# Reading a minibinder against pyridoxal kinase, swap by swap

The target is pyridoxal kinase from Pseudomonadota.

Target sequence: MKNILAIQSHVVFGHAGNSAAEFPMRRLGANVWPLNTVQFSNHTQYGKWTGCVMPPAHLTEIVQGIADINQLQRCDAVLSGYLGSAEQGEHILGIVRQVKAANPAAKYFCDPVMGHPEKGCIVAPGVAEFHVRYALPASDIIAPQPD

Starting binder: MKIEDDKMPLNDIILAMLVYVAYYQTGNPKIARRRAKRKYLIMTKGSPNAFTEKELEEKLDFYVEQGVKEVANQ

This is the structural model for those sequences.
């Protein structure tokens, strides 16, 4: 059974981020560790929303808490998606390094939610550039392990 | 294609998740397939070790079919 640290949005109403992905992955037999980047009423494509963006350090602190109980090595993958800020992205890459230090076989998958203003998909400034410049190059494209 | 009960590769989990999420969001298997394929290709762009085109098309068809059945039976 695979353990997946899913670092994505939470919406109270509807299907986005962790609110959409958690159940399907669990139905496929994965253990999902949902770590939310934001808690919003709904996805931005409705034109308006309420909620909060989690402080970037919160993400690192939660993962450190898992490490402090000696469980972080059990993480097989990190999945990132919707970021509430570009600064969260820096913390997520730090988390990926920490997970890989605890489990060198762990993989990182980046779902690069970069925004689409004409369709109402809104991301914070700098998020799209962060995905292109830093997150995607750091992601593990599905490949055989080297010898 | 048959999914093993106790082992599912991370690559298949991610692809199936992309399909199921798109299906939950749209209610349309053709749209779900197209969106999941596009997102998978973005996530794996430039990798020689991604699913081959043939394998990707087969897995997309399989996971769309499973998603439709799962919604219909729940």
């Amino acid at each position: 059974m695979k353990n997946i640290l899913a670092i994505q949005s939470h919406v109270v109403f509807g299907h986005a981020g962790n609110s959409a992905a958690e159940f399907p992955m669990r139905r496929l037999g994965a253990n999902v560790w949902p770590l939310n980047t934001v808690q919003f009423s709904n996805h931005t494509q409705y034109g308006k929303w309420t909620g909060c963006v989690m402080p970037p350090a919160h993400l690192t602190e939660i993962v450190q808490g898992i490490a402090d109980i000696n469980q972080l090595q059990r993480c097989d993958a990190v999945l990132s998606g919707y970021l509430g800020s570009a600064e969260q992205g820096e913390h997520i890459l730090g988390i990926v390094r920490q997970v890989k230090a605890a489990n060198p076989a762990a993989k990182y998958f980046c779902d690069p939610v970069m925004g689409h203003p004409e369709k109402g998909c809104i991301v914070a400034p700098g998020v799209a550039e962060f995905h292109v410049r830093y997150a995607l190059p750091a992601s593990d494209i599905i490949a055989p392990q080297p010898d | 294609m048959k999914i093993e009960d106790d082992k599912m590769p991370l690559n298949d989990i991610i692809l199936a998740m992309l399909v199921y999420v798109a299906y939950y969001q749209t209610g349309n298997p053709k749209i779900a397939r197209r969106r999941a394929k596009r997102k998978y290709l973005i996530m794996t762009k430039g990798s020689p070790n991604a699913f081959t085109e043939k394998e990707l098309e087969e897995k997309l068809d399989f996971y769309v079919e499973q998603g439709v059945k799962e919604v219909a039976n729940q």

Every structure and every shift in binding described here is a computational prediction, unconfirmed by experiment.

## 1. L10Q/M43W

What happens when the first parent, our starting binder, takes L10Q/M43W in helices 1 and 2? Predicted binding is weaker. L10 nestles among the target's K2, I4, A77, K107 and F109, and polar glutamine abandons this pocket to hydrogen-bond with the backbone of target Q145. W43 reaches target L79, F109 and I142, but the pose shifts, and either swap could be responsible.

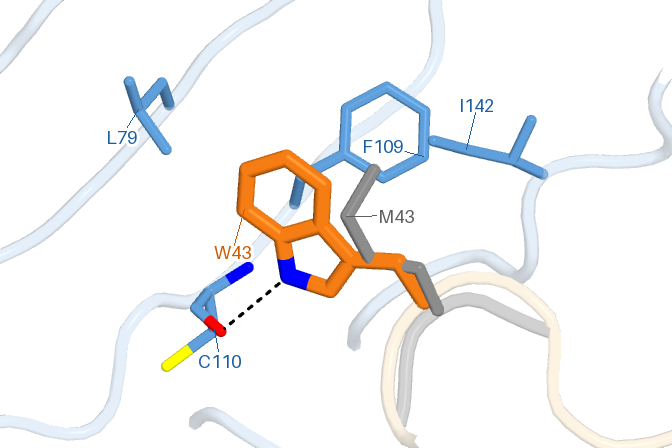
M43W beside target L79, F109, C110 and I142, with the old binder overlaid on the new pose; the old side chain is gray, the new orange and the target's residues blue. Here and below, any dashes link polar atoms that lie close in one sampled model; the text goes by what most predictions agree on, which may be fewer bonds.

## 2. L10P/N49R

How does L10P/N49R fare? The calculation disfavors it. Of the leucine's pocket, proline retains only target F109, and it may also strain helix 1. Binder loop position 49 merely grazes the target before and after, so the lost packing is the likelier cause.

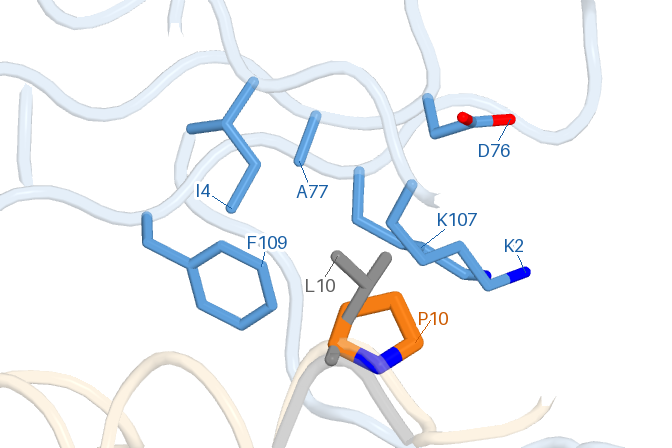
L10P among target K2, I4, D76, A77, K107 and F109.

## 3. E70D

Does it matter if E70D shortens an acid in helix 3 by one carbon? The variant is predicted to bind far more tightly, and it becomes the parent. Aspartate keeps the salt bridge to target R27 and adds contact with target F23. The shorter chain may seat the binder more snugly, since its I13 now reaches target I4 and L28, although binder Q25 loses target H15.

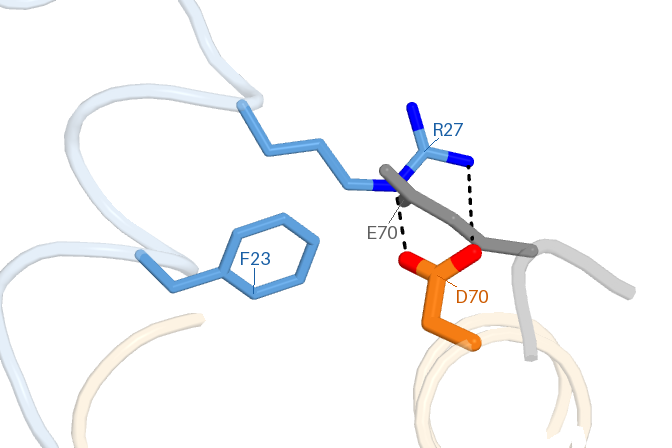
E70D with target F23 and R27.

## 4. A16L/S47T

What about the added bulk of A16L/S47T? Predicted binding is much weaker. In helix 1, leucine extends alanine's contact with target L28 to P24 and R27, while loop position 47 stays against target I141. However, the pose shifts, and binder I13 and M17 lose target I4 and P24, respectively. Local gains may cost fit elsewhere, though neither swap can be singled out.

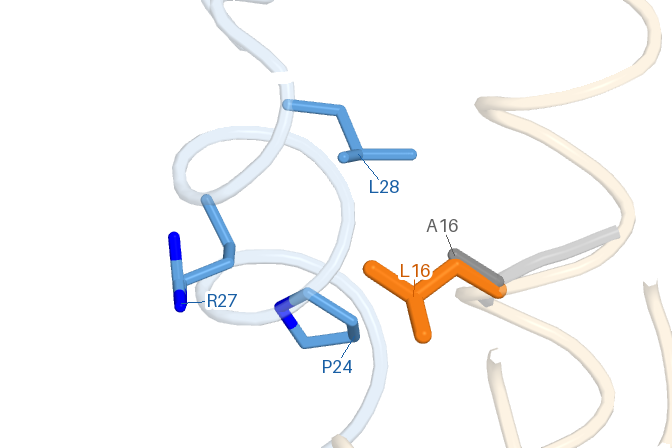
A16L facing target P24, R27 and L28.

## 5. Y20T/R35E

What would you expect of Y20T/R35E? The pair is predicted to be strongly deleterious. Y20, in helix 1, lies across target F23 and P24, whereas threonine reaches only P24. The pose shifts, and binder D70 loses packing against target R27. Position 35 in helix 2 has no lasting target contact either way, so suspicion leans toward the missing ring.

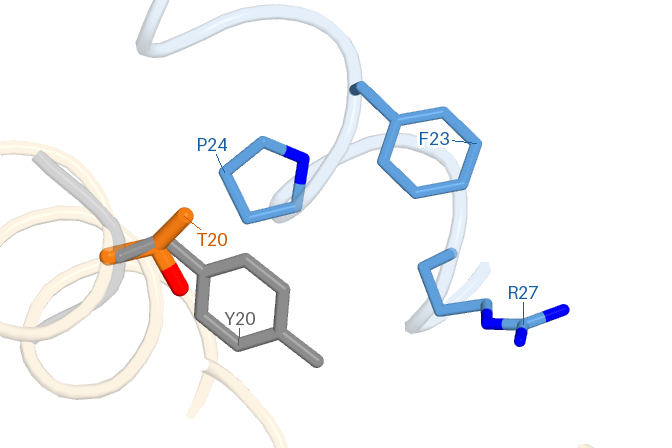
Y20T near target F23, P24 and R27.

## 6. I13V/M17L

How do the conservative swaps I13V/M17L play out in helix 1? They are heavily disfavored by the calculation. In the parent, I13 touches target K2, I4, M25, L28 and A30, and M17 touches target A21, P24, M25 and L79. The variant cannot be placed reliably, which suggests that this largely nonpolar surface is sensitive to side-chain length and shape.

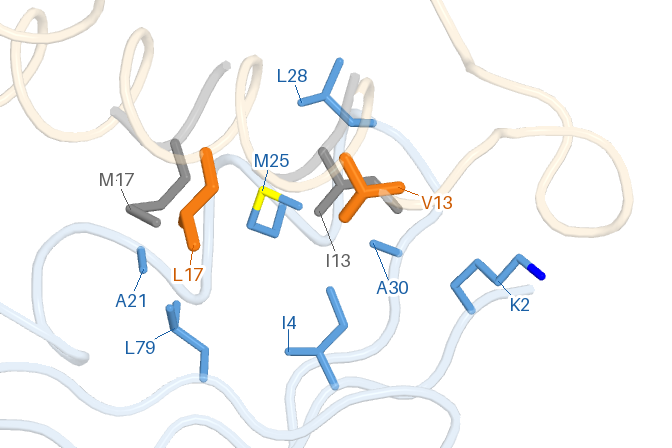
I13V/M17L with target K2, I4, A21, M25, L28, A30 and L79.

## 7. Y20V

What does Y20V do alone? This design is predicted to bind far more weakly. Valine keeps target P24 but loses F23, and binder I13 and M17 also shed contacts. Binder Q25 regains a hydrogen bond to target H15, yet in this parent the ring appears to help seat helix 1.

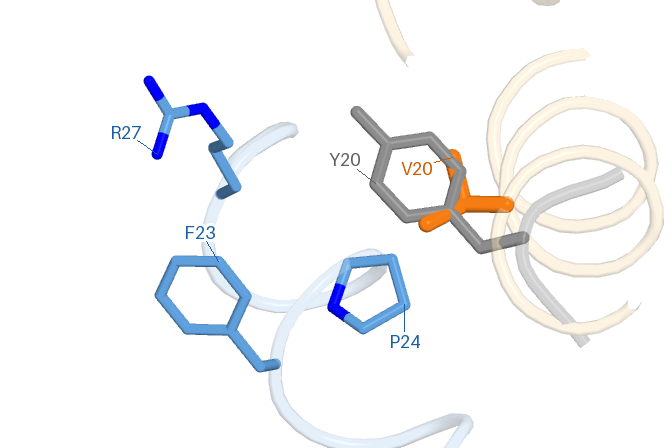
Y20V beside target F23, P24 and R27.

## 8. D5P/A16Y

Where does D5P/A16Y take us? Predicted binding is stronger, and both swaps carry forward. Tyrosine spreads over target P24, R27 and L28, where alanine met only L28. Proline just brushes the target but may steady the binder's N-terminal loop, where I3 and M8 now meet target L28 and D6 makes a backbone hydrogen bond with target M1. Leucine reached the same residues as tyrosine in step 4, so reach alone cannot explain the gain.

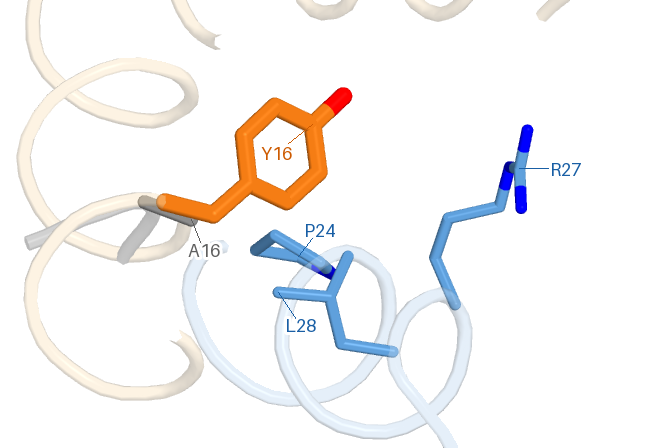
A16Y against target P24, R27 and L28.

## 9. D6E/V21K

Does D6E/V21K change the balance? It is predicted to be neutral, so the parent stays. Lysine, in helix 1, keeps valine's contact with target A20 and forms a salt bridge with target D111. Meanwhile binder K39 loses packing against D111, and E6 lacks the backbone bond to target M1. Gains and losses may cancel.

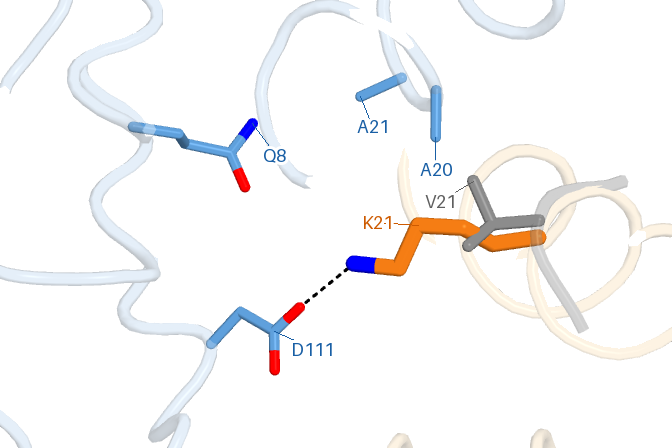
V21K with target Q8, A20, A21 and D111.

## 10. L10G/Y16T

What if helix 1 takes the smaller residues of L10G/Y16T? Predicted binding is far weaker. Glycine vacates the pocket around target I4 and F109, while threonine retains target P24 and L28 but loses R27. The pose shifts, and new hydrogen bonds from binder Y20 and Q66 to target R27 apparently cannot compensate.

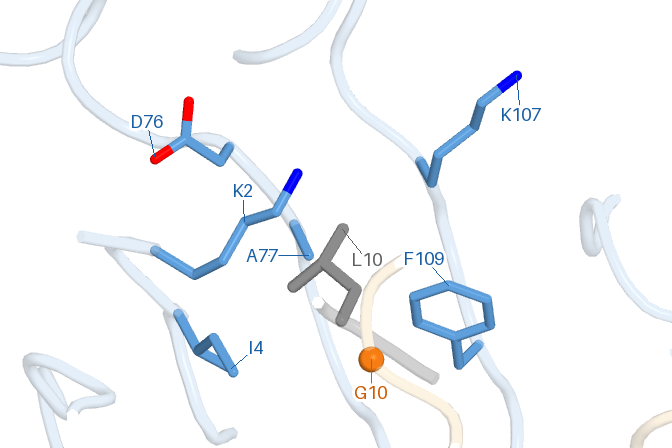
L10G amid target K2, I4, D76, A77, K107 and F109.

## 11. I3V/Q66R

How is I3V/Q66R received? The calculation disfavors the pair. Valine loses the loop's contact with target L28. In helix 3, arginine reaches that same leucine but brings positive charge close to target R27, which glutamine only skimmed. Both repulsion and a looser loop are plausible causes.

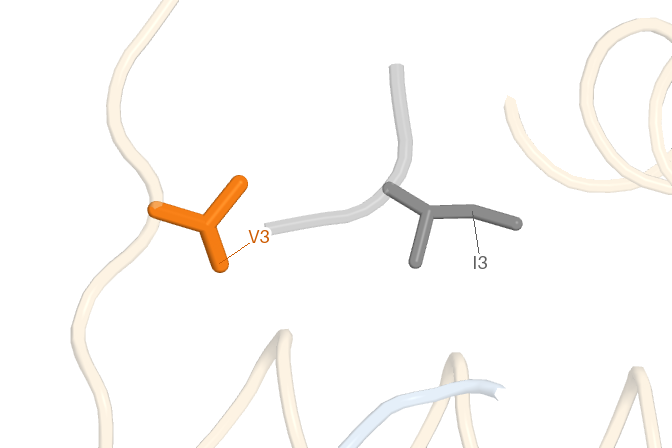
I3V, with the old binder overlaid on the new pose and no target residue near enough to draw.

## 12. I3K/D70G

And I3K/D70G? This variant is predicted to bind much more weakly. K3 fails to hold target L28 as isoleucine did. Glycine gives up both the salt bridge to target R27 and the contact with target F23, probably a substantial loss given step 3.

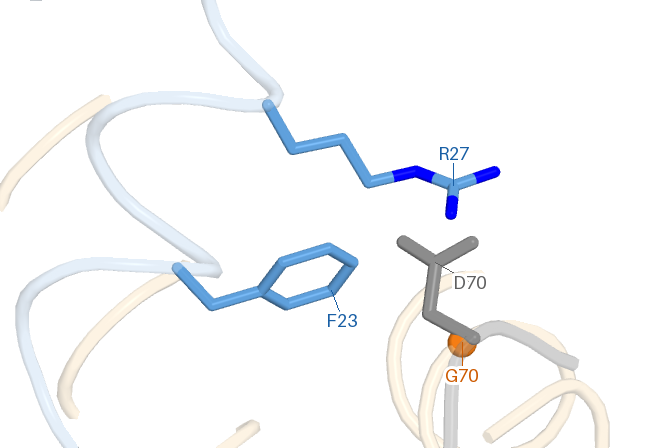
D70G near target F23 and R27.

## 13. Y63R/D70H

What follows from Y63R/D70H, both in helix 3? The predicted effect is strongly deleterious. Position 63 still meets target L28, and histidine still meets target F23, but the salt bridge to target R27 disappears. Touching F23 seems insufficient without the acid, although the new arginine may share the blame.

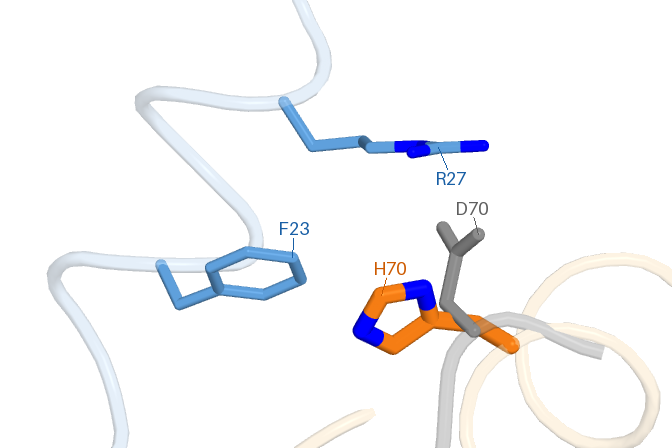
D70H alongside target F23 and R27.

## 14. I3P/D70P

What do prolines near either end, I3P/D70P, bring? They bring much weaker predicted binding. Neither engages the target steadily, so position 3 loses target L28 and position 70 loses target F23 and R27. Proline may also distort helix 3, which would fit the contacts lost by binder Y63 and Q74.

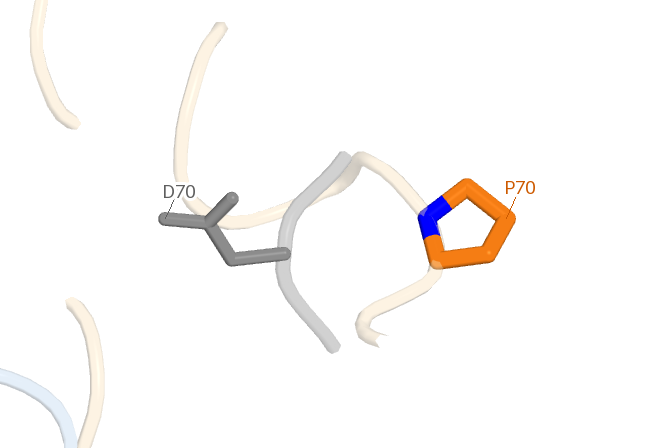
D70P, with the old binder laid over the new pose and no target residue within drawing range.

## 15. D6G/Y20V

Which way does D6G/Y20V go? It is favored by the calculation and becomes the parent. G6 keeps the backbone hydrogen bond to target M1 and adds another to target L28, perhaps because glycine lets the loop bend closer. Valine again loses target F23, but binder I3, V21 and Y24 gain target R27, A21 and A20, respectively.

Y20V alone was strongly disfavored in step 7. Glycine may outweigh its cost, or the Y16 acquired since may make the ring dispensable; this step cannot tell us which.

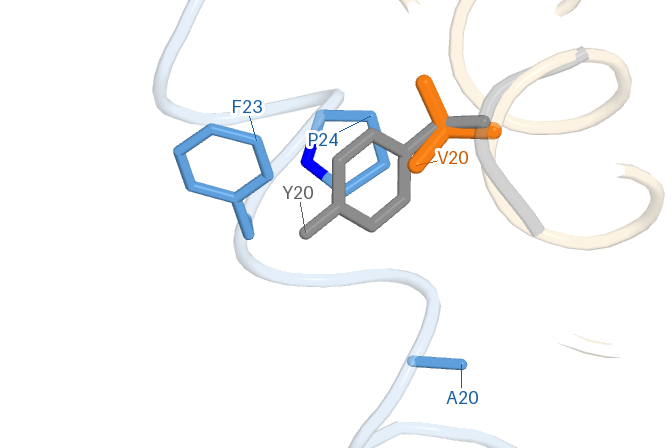
Y20V with target A20, F23 and P24.

## 16. G6R

What does G6R do to that loop? Predicted binding is weaker. Arginine rests against target M1 and keeps the backbone bond there, but the bond to target L28 goes, and binder I3 loses target R27. This lone swap supports the idea that glycine's backbone freedom matters here.

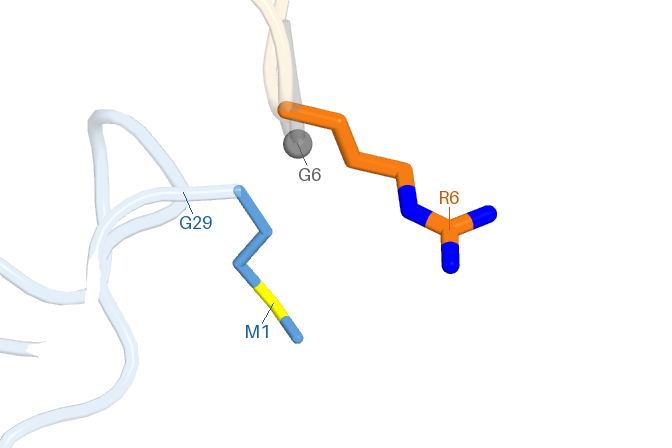
G6R next to target M1 and G29.

## 17. R38M

Does removing a charge from helix 2 with R38M register? Predicted binding is about the same, and the parent is kept. Neither side chain holds a lasting contact with the target, and changes elsewhere, such as binder F51 meeting target P144, seem to add up to little.

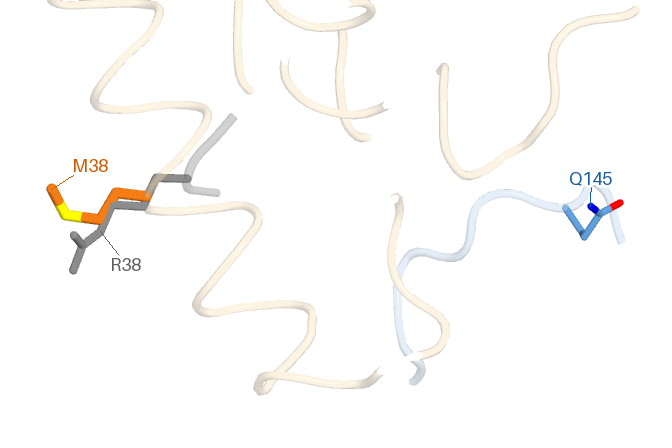
R38M with target Q145.

## 18. Y16F

What happens when Y16F removes a hydroxyl? The swap is predicted to be neutral, so tyrosine stays. Phenylalanine covers the same target P24, R27 and L28, suggesting that the ring does the work.

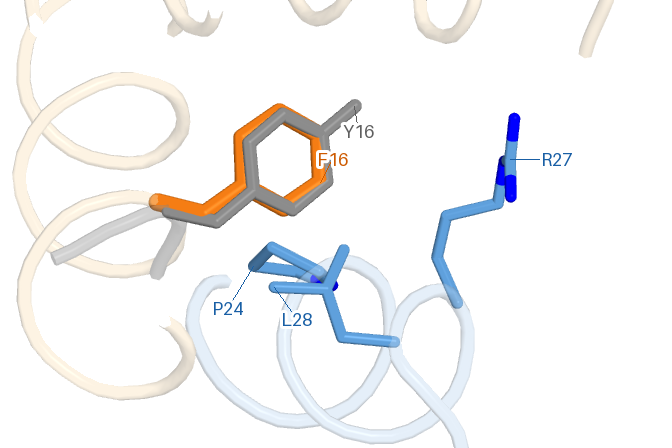
Y16F over target P24, R27 and L28.

## What this target wants

The best design comes from step 15. It carries D5P/D6G/A16Y/Y20V/E70D and is predicted to bind far more tightly than the start, with a confidently modelled interface.

Final binder: MKIEPGKMPLNDIILYMLVVVAYYQTGNPKIARRRAKRKYLIMTKGSPNAFTEKELEEKLDFYVEQGVKDVANQ

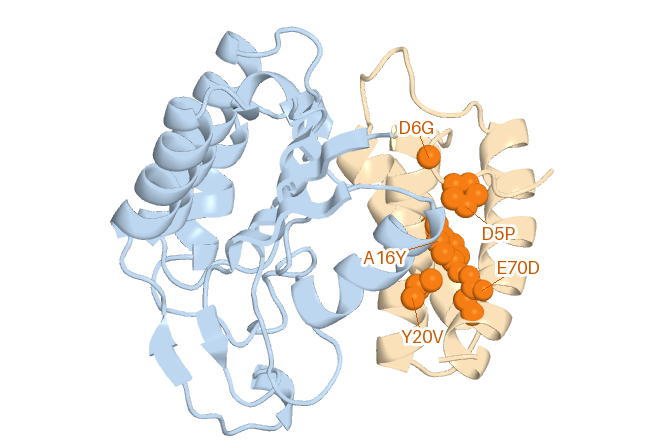
The final complex, with the target pale blue, the binder pale orange and side chains that differ from the start as orange spheres.

The predictions favor a nonpolar face on binder helix 1: leucine at 10 for the pocket around target I4 and F109, I13 and M17 around target M25, and an aromatic ring at 16 over target P24, R27 and L28. They also favor a short acid at binder 70 beside target R27, and glycine at 6 for backbone bonding, in a loop that retains I3. Binder positions 21 and 38 look more tolerant.

The calculations argue against emptying the pocket at binder 10, reshaping 13 and 17 together, removing the acid at 70 and, more tentatively, placing positive charge near target R27. Valine at binder 20 is favored only in the company of P5, G6 and Y16, so judge each swap in the parent that carries it.